A histidine on a helix is the landmark of this binding site, with a second histidine one turn along and a mix of hydrophobic and acidic residues nearby. The site belongs to a DUF1654 domain-containing protein from Pseudomonas, and the binder is a nanobody. Every structure and binding outcome described here is predicted by computer, not measured.

The target sequence, which may be a single domain of the protein: MEAHSLDRQSAKTYAALTRRIHAAVHSRLAQAEHQVIIRREPHESQSDWDRLIEEIRDAEVVTITPRPDGSAHLAWYVENEL

The starting nanobody: QVQLQESGGGLVQAGGSLRLSCAASGRTFIIYAMGWFRQAPGKEREFVAAVTWDGSSTYYADSVKGRFTISRDNAKNTVFLQMNSLKPEDTAVYYCAGLYLVDTDVYSDRYHYWGKGTQVTVSS

The two are predicted to dock like this:
């Protein structure tokens, strides 16, 4: 029961991070430029962030580049952009 | 990896109804939208319906509007396709698919993850 509750809390915090990053990727500017800089906010856990970055890295259509300040640059290609 | 598992296919008479389900598991963060496609023998795979991961937007092919309804449950890992007023022309293998986080074209068949498909047969 206690392990199950911790799993739910972790899923909840990860889902919130996921929603924020989805919004960043789908912002008008990010969609126009096919790139975005993402950064962990102070209230977000490092473990959730690391999990998110690993899941993005596993996706072959997105290039992720770590930056010296701890942020990450995401870039992707969109067919028929011309 | 994301695994998609369809269920609910079968044989139904014209005018009848069928409900398809698709369960997603694994690293589902990278899925922006879940979609249904169908393919009849000798024909191109065609878009049927899609819903965004948060459930806020739904999309339908013109051929199924008003007859089919896509939805997701509150757990957000399962998507349903309610198919009403079925016609023989709806006979096909139906595929569940997951659209990548960075893609916005829900209508294209460029989805990244695909289920194995479930047969729907509508007899006259």
């Amino acid at each position: 029961m206690e392990a199950h509750s911790l799993d739910r809390q972790s899923a909840k915090t990860y889902a919130a991070l996921t929603r924020r990053i989805h919004a960043a990727v789908h912002s008008r500017l990010a969609q126009a430029e096919h790139q975005v800089i993402i950064r962990r906010e102070p209230h977000e856990s490092q473990s959730d962030w690391d999990r998110l970055i690993e899941e993005i890295r596993d996706a072959e259509v997105v290039t992720i580049t770590p930056r010296p300040d701890g942020s990450a640059h995401l870039a992707w290609y969109v067919e028929n952009e011309l | 990896q994301v695994q998609l598992q369809e269920s609910g296919g079968g044989l139904v008479q014209a005018g009848g109804s069928l409900r398809l389900s698709c369960a997603a598991s694994g690293r589902t963060f990278i899925i922006y939208a879940m979609g249904w496609f169908r393919q009849a023998p000798g024909k191109e795979r065609e878009f049927v319906a899609a819903v965004t991961w948060d459930g806020s937007s739904t999309y339908y092919a013109d051929s199924v509007k008003g007859r089919f309804t896509i939805s997701r449950d509150n757990a957000k890992n399962t998507v349903f396709l309610q198919m009403n007023s079925l016609k023989p022309e709806d006979t096909a293998v139906y595929y569940c698919a997951g659209l990548y986080l960075v893609d916005t074209d829900v209508y294209s068949d460029r989805y990244h993850y695909w289920g194995k498909g479930t047969q729907v047969t509508v007899s006259s």

Residues are numbered sequentially along each chain, not by an antibody scheme. In the starting model, the target's His22 is surrounded by the nanobody's Phe29 from CDR1, Trp53 from CDR2 and Leu101 from CDR3. Each mutant is built on the current lead, the best design so far, and compared with it. The starting nanobody holds that role until a mutant displaces it.

What does L101D do in CDR3? It is predicted to destabilize the complex. The nanobody's Leu101 lies against the target's His22 and Val25, and its backbone forms a hydrogen bond with His26. The model cannot place the aspartate mutant with confidence, so its contacts are unknown. A short, charged side chain probably pays a price for shedding water beside a valine.

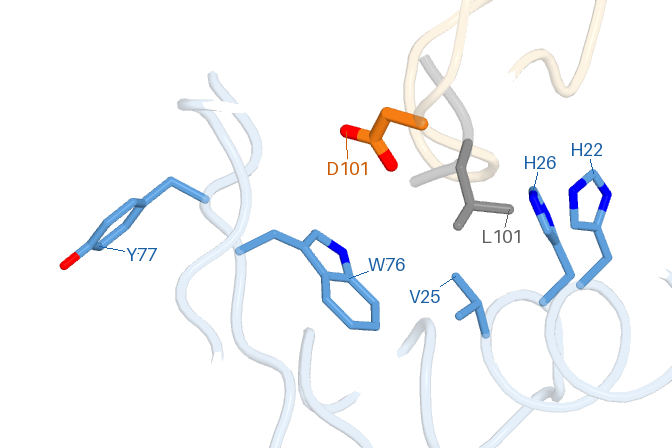
L101D laid onto the earlier design's pose, with the old side chain in gray, the new one in orange, and target residues including His22, Val25 and His26 in blue. Here and below, any dashes link polar atoms that lie close in one sampled model; the text follows the consensus of the predictions, so the two can differ.

How does Y32K, in CDR1, compare? Predicted binding is reduced. The nanobody's Tyr32 rests against the target's His26, whereas the lysine mutant has no reliable pose. A flexible, charged chain may be a poor substitute for a flat ring next to a histidine.

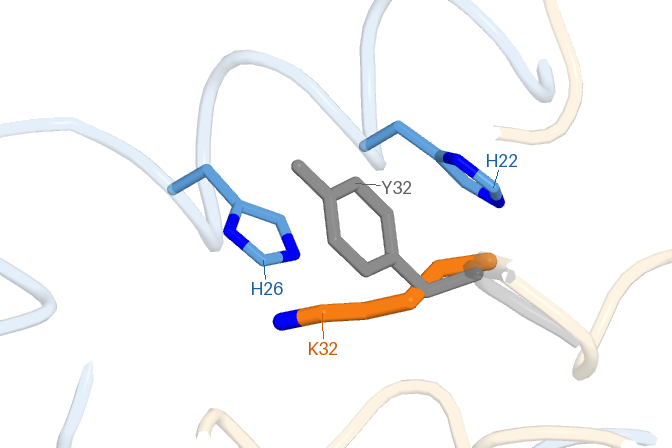
Y32K laid onto the earlier design's pose, near the target's His22 and His26.

What follows from the CDR1 pair T28Y+I30K? Predicted affinity falls. In the current lead, Thr28 makes no lasting contact with the target, while Ile30 leans on the target's Glu55. A lysine near that glutamate might seem attractive, but no dependable arrangement emerges to show a salt bridge. Either mutation, or both, could be responsible.

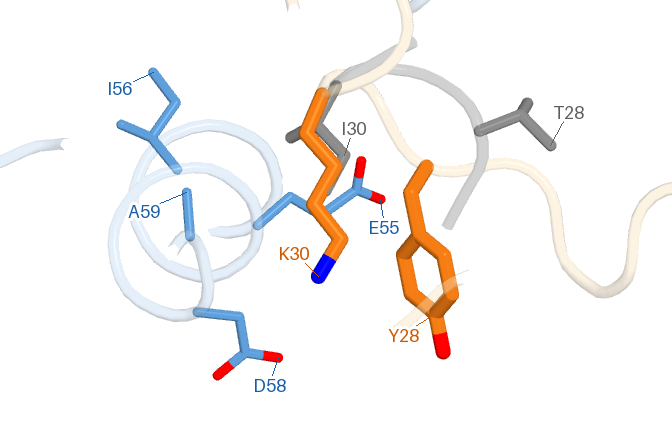
T28Y+I30K, with the target's Glu55, Ile56, Asp58 and Ala59.

What happens when CDR3 takes L101Y? This mutant is less likely to bind, by the model, and its position on the target is uncertain. Tyrosine keeps much of leucine's hydrophobic character but is longer, more rigid and tipped with a hydroxyl. The space by the target's His22 and Val25 may suit an aliphatic chain better than a ring.

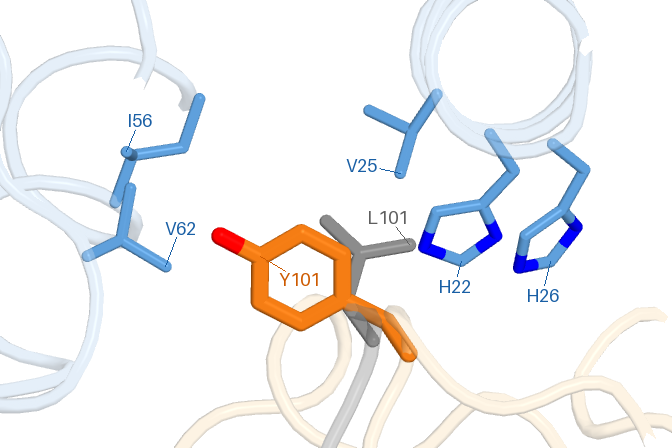
L101Y among the target's His22, Val25, His26, Ile56 and Val62.

And L101M, at the same position? Predicted binding is essentially unchanged, and the current lead stays. Methionine is nonpolar, flexible and close to leucine in size, so it could plausibly cover the same patch on the target's His22 and Val25. That remains an inference, because the mutant's pose is too uncertain to show it.

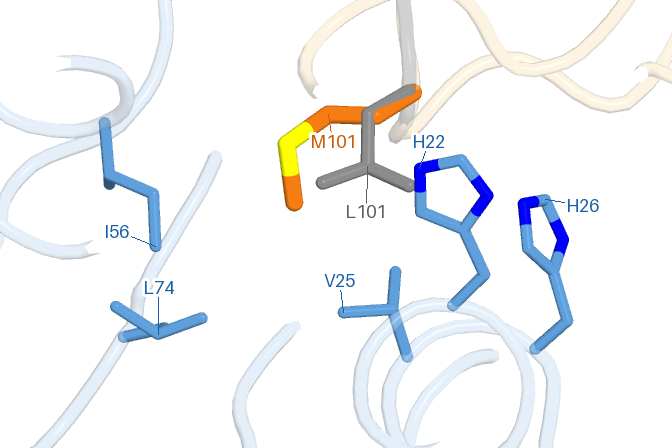
L101M with the target's His22, Val25, His26, Ile56 and Leu74.

Where does the CDR3 pair Y100K+T104I leave the design? Predicted affinity decreases. The nanobody's Tyr100 covers the target's Ala59 and Val61, while Thr104 only grazes His26 and Gln31. The model does not settle on a placement for the mutant. Trading a ring for a charge over nonpolar residues is a plausible cost, but it cannot be separated from the effect of T104I.

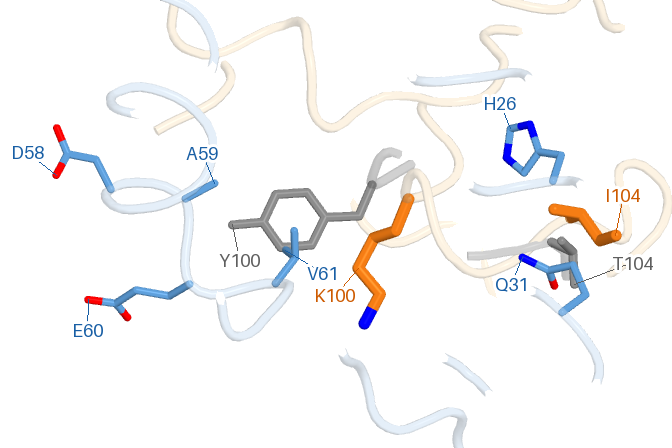
Y100K+T104I, with target residues including His26, Gln31, Ala59 and Val61.

What is the effect of V102G in CDR3? The mutation is predicted to destabilize the complex. The nanobody's Val102 nestles against a hydrophobic cluster formed by the target's Val25, Val62 and Trp76. Glycine has no side chain to offer that cluster and can also loosen a loop. Either effect might explain the loss, and the mutant yields no trustworthy pose.

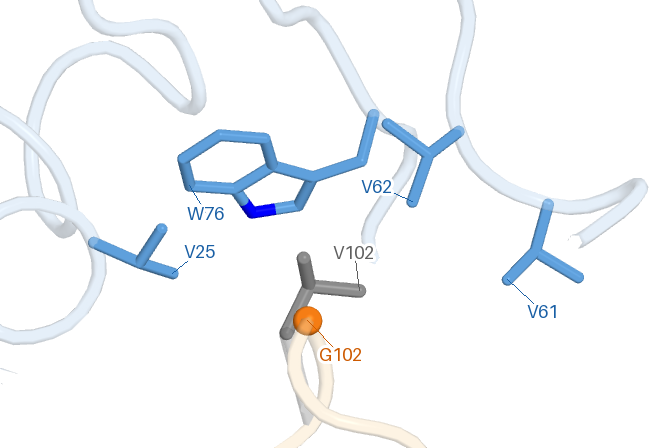
V102G laid onto the earlier design's pose, beside the target's Val25, Val61, Val62 and Trp76.

How does CDR1 respond to R27K+Y32L? Predicted binding is reduced. In the current lead, Arg27 lies along the target's Glu55 and forms a salt bridge with Asp58, and Tyr32 meets His26. Lysine keeps the charge with a smaller head group, while leucine keeps some hydrophobic bulk without the ring. The mutant cannot be positioned reliably, and the cost cannot be divided between the two mutations.

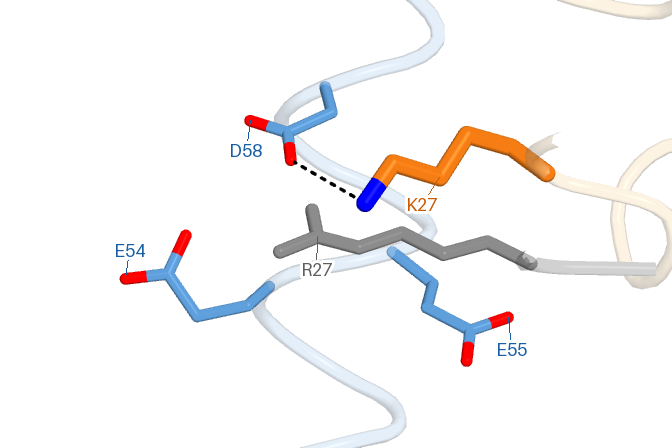
R27K from this pair, near the target's Glu54, Glu55 and Asp58.

What does the model make of L101N? Predicted affinity falls, and the mutant's contacts are unresolved. Asparagine resembles aspartate without the charge, so charge alone is unlikely to be what matters here. Taken together, the single mutations at position 101 suggest that the surface around the target's His22 and Val25 favors a nonpolar, nonaromatic side chain about the size of leucine.

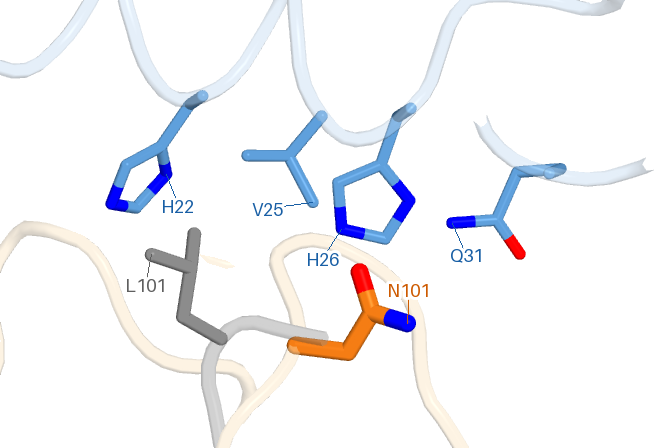
L101N laid onto the earlier design's pose, with the target's His22, Val25, His26 and Gln31.

What comes of F29Q+Y32W in CDR1? Predicted binding stays about level, so the current lead is kept. The nanobody's Phe29 sits among the target's Tyr14, Thr18, His22, Leu52, Glu55 and Ile56, with a backbone hydrogen bond to His22. Tryptophan at position 32 preserves an aromatic ring that could face His26, although the mutant's pose is uncertain. Phe29 may contribute less than its broad contact suggests, or the two mutations may offset each other.

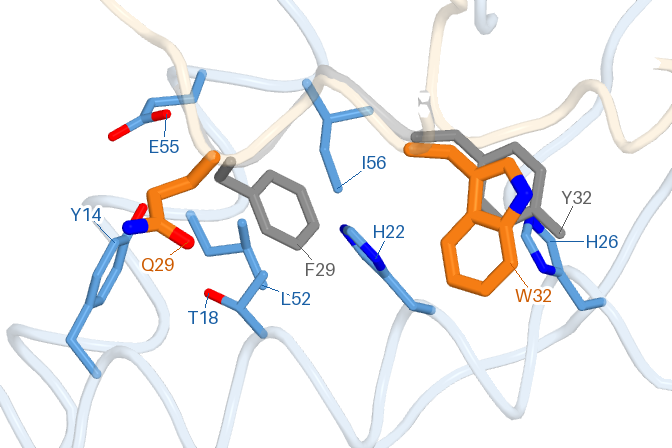
F29Q+Y32W, with target residues including Tyr14, Thr18, His22, His26 and Glu55.

How does F29I+L101H fare? By the model, the mutant is less likely to bind. Both of the replaced residues, one in CDR1 and one in CDR3, touch the target's His22, and no convincing pose appears once they change. A polar ring at position 101 would go against the apparent preference there, but F29I may share the responsibility.

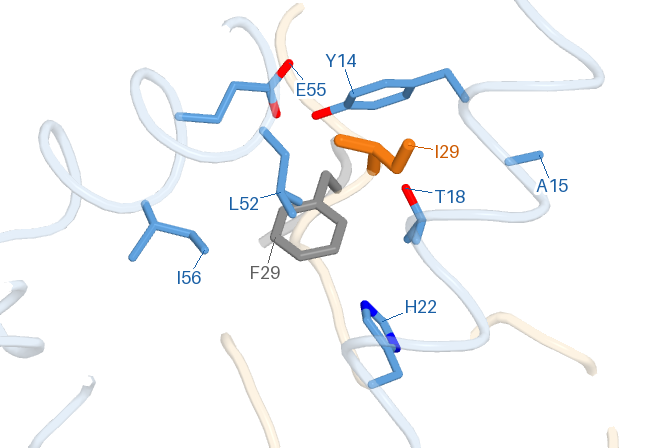
F29I from this pair, laid onto the earlier design's pose, with target residues including Tyr14, Thr18, His22 and Leu52.

What does R27Y+F29K do in CDR1? Predicted binding is improved, and this mutant becomes the current lead. Tyr27 lies against the target's Glu55 and Asp58, with a hydrogen bond to Asp58 in place of arginine's salt bridge. Lys29 keeps the backbone hydrogen bond to His22 and the packing on Tyr14 and Thr18, but gives up phenylalanine's packing on His22, Leu52, Glu55 and Ile56. Elsewhere, the salt bridge between the nanobody's Arg110 and the target's Glu79 disappears.

The gain thus comes despite lost contacts and is hard to explain from them. Perhaps the ring at position 27 and the flexible chain at position 29 let CDR1 sit more comfortably. This comparison credits only the pair.

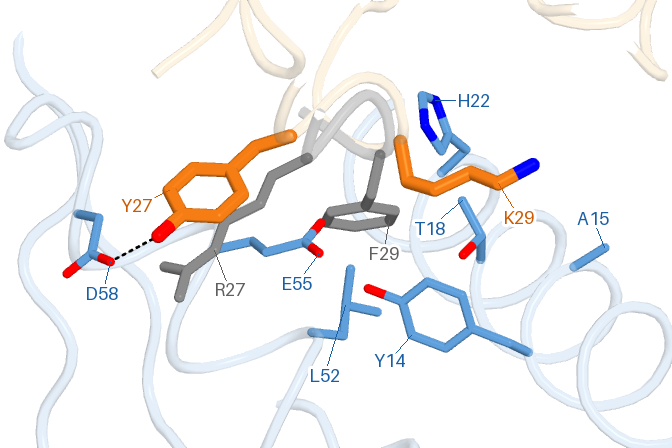
R27Y+F29K, with target residues including Tyr14, Thr18, His22, Glu55 and Asp58.

What happens with Y32I on this background? Predicted affinity drops sharply. The nanobody's Tyr32 packs against the target's His26, and with isoleucine the model no longer finds a clear pose. Hydrophobicity alone appears insufficient. Lysine also lost ground here, as did the pair containing leucine, while the pair containing tryptophan held level. That pattern suggests a preference for an aromatic ring.

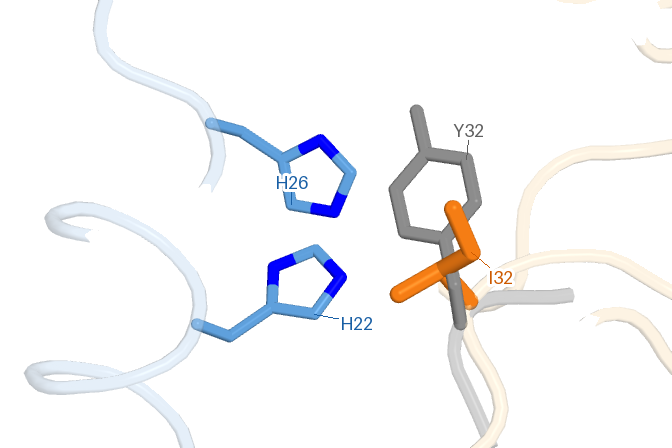
Y32I beside the target's His22 and His26.

How does I31L, in CDR1, turn out? It is predicted to stabilize the complex, and it is carried forward in the current lead. Isoleucine and leucine at this position both merely brush the target's His22, so direct contact does not explain the gain. A new backbone hydrogen bond appears between the nanobody's framework residue Gln1 and the target's Asp58. Moving the side chain's branch point away from the backbone may let the loop, and the whole nanobody, settle a little differently.

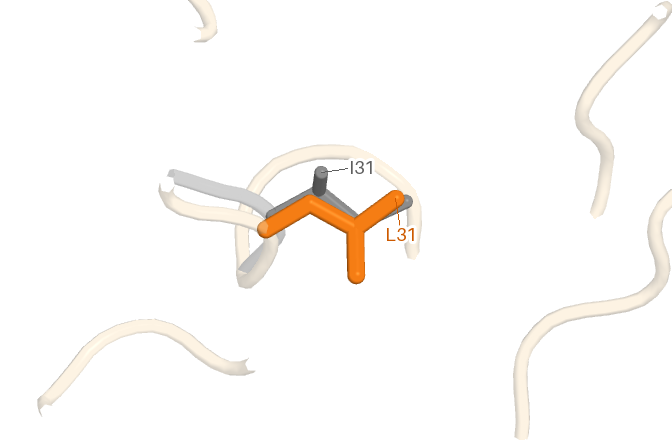
I31L, with no target residue close enough to be drawn.

What about W53H in CDR2? Predicted affinity increases greatly, and the mutant takes over as the current lead. The nanobody's Trp53 has by now come to touch the target's Arg19 as well as His22, whereas His53 touches only His22. The contacts do not account for so large a gain. One possibility is that the smaller ring fits beside the helix without crowding it, allowing the other loops to seat better.

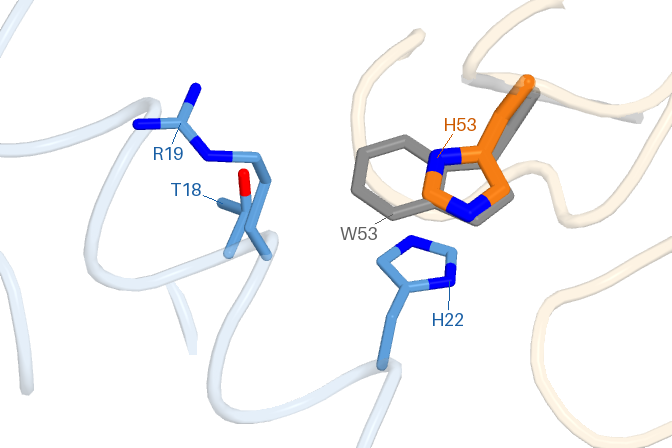
W53H next to the target's Thr18, Arg19 and His22.

What results from K29F, which restores the starting residue? Predicted binding is greatly reduced. In the current lead, Lys29 lies against the target's Tyr14 and Thr18 and holds the backbone hydrogen bond to His22. With phenylalanine, the placement becomes unreliable. This single mutation shows that the model prefers lysine in the present background, perhaps because a slender chain with a water-friendly tip fits more easily than a rigid ring. No salt bridge from Lys29 appears that would explain the preference by charge.

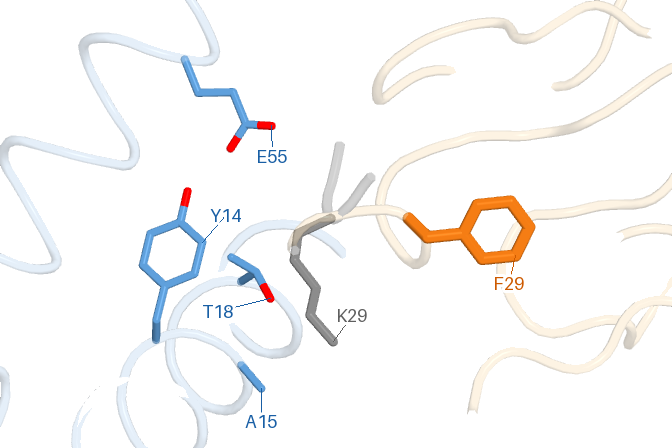
K29F near the target's Tyr14, Ala15, Thr18 and Glu55.

How does Y27R+I30S change matters in CDR1? The mutant is far less likely to bind, by the model. The current lead's Tyr27 covers the target's Glu55 and Asp58, and its Ile30 touches Glu55 and Ile56. Arginine removes the ring and serine removes most of the neighboring nonpolar surface, leaving a mutant with no well-defined pose. This pair alone cannot show which loss matters.

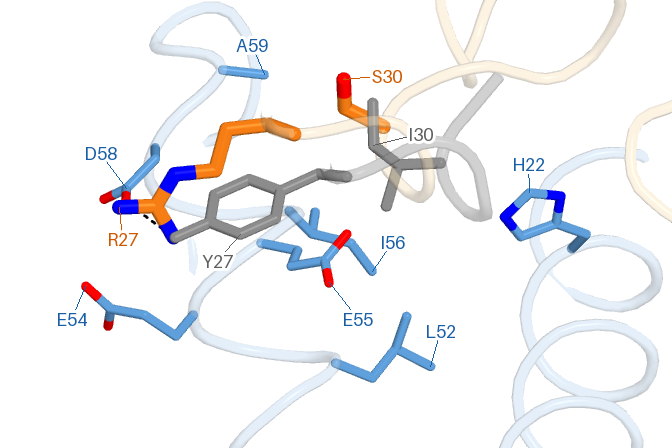
Y27R+I30S, with target residues including Glu55, Ile56, Asp58 and Ala59.

And Y27R by itself? Predicted affinity again falls steeply, and the pose is again uncertain. Replacing Tyr27 is therefore enough for a large loss, which leaves the effect of I30S unknown. Although arginine forms a salt bridge with the target's Asp58 in the starting model, a ring lying across Glu55 and Asp58 seems to serve this background better than an opposite charge.

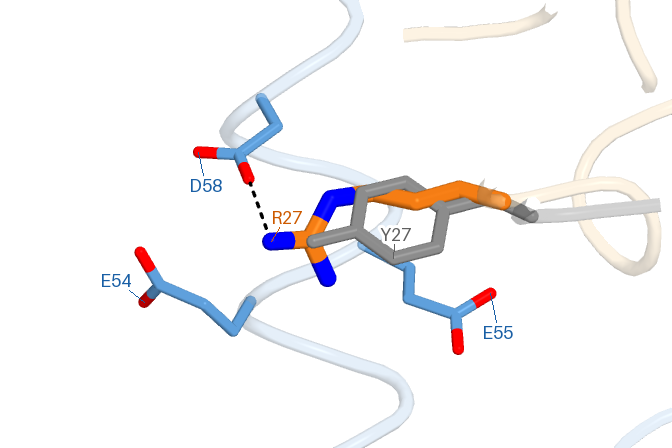
Y27R beside the target's Glu54, Glu55 and Asp58.

The best design overall carries R27Y+F29K+I31L+W53H. Its predicted binding is greatly improved over the start, and its interface is modelled with confidence.

Its sequence: QVQLQESGGGLVQAGGSLRLSCAASGYTKILYAMGWFRQAPGKEREFVAAVTHDGSSTYYADSVKGRFTISRDNAKNTVFLQMNSLKPEDTAVYYCAGLYLVDTDVYSDRYHYWGKGTQVTVSS

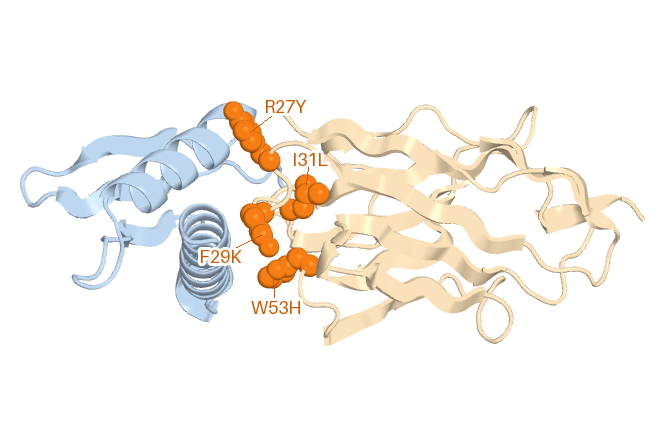
The whole final complex, with the target in pale blue, the nanobody in pale orange, and the side chains that differ from the start as orange spheres.

The predictions favor a binder that grips the helix bearing the target's His22 and His26 while covering the nonpolar surface beside it. In CDR3, position 101 wants leucine, with methionine tolerated, against the target's His22, Val25 and Ile56. Val102 supplies a compact hydrophobic group for Val25 and Trp76. Tyr100 covers Ala59, Val61 and Val62 and hydrogen-bonds to the backbone of Ile56, though it was changed only as part of a pair. Backbone hydrogen bonds from the nanobody's positions 1, 29, 101 and 102 reach the target's Asp58, His22, His26 and Gln31, respectively.

In CDR1, the model favors tyrosine at position 27 over the target's Glu55 and Asp58, lysine at 29 by Tyr14 and Thr18, leucine at 31, and an aromatic ring at 32 against His26. Ile30, next to Glu55 and Ile56, is reasonable to keep, although its own contribution is untested. In CDR2, histidine is strongly preferred to tryptophan at position 53, beside His22.

The predictions argue against aspartate, asparagine or tyrosine at the nanobody's position 101, glycine at 102, and lysine or isoleucine at 32. In the improved design, they also argue against returning to arginine at 27 or phenylalanine at 29. On this target, a well-fitting side chain appears to count for more than extra bulk or an inviting salt bridge.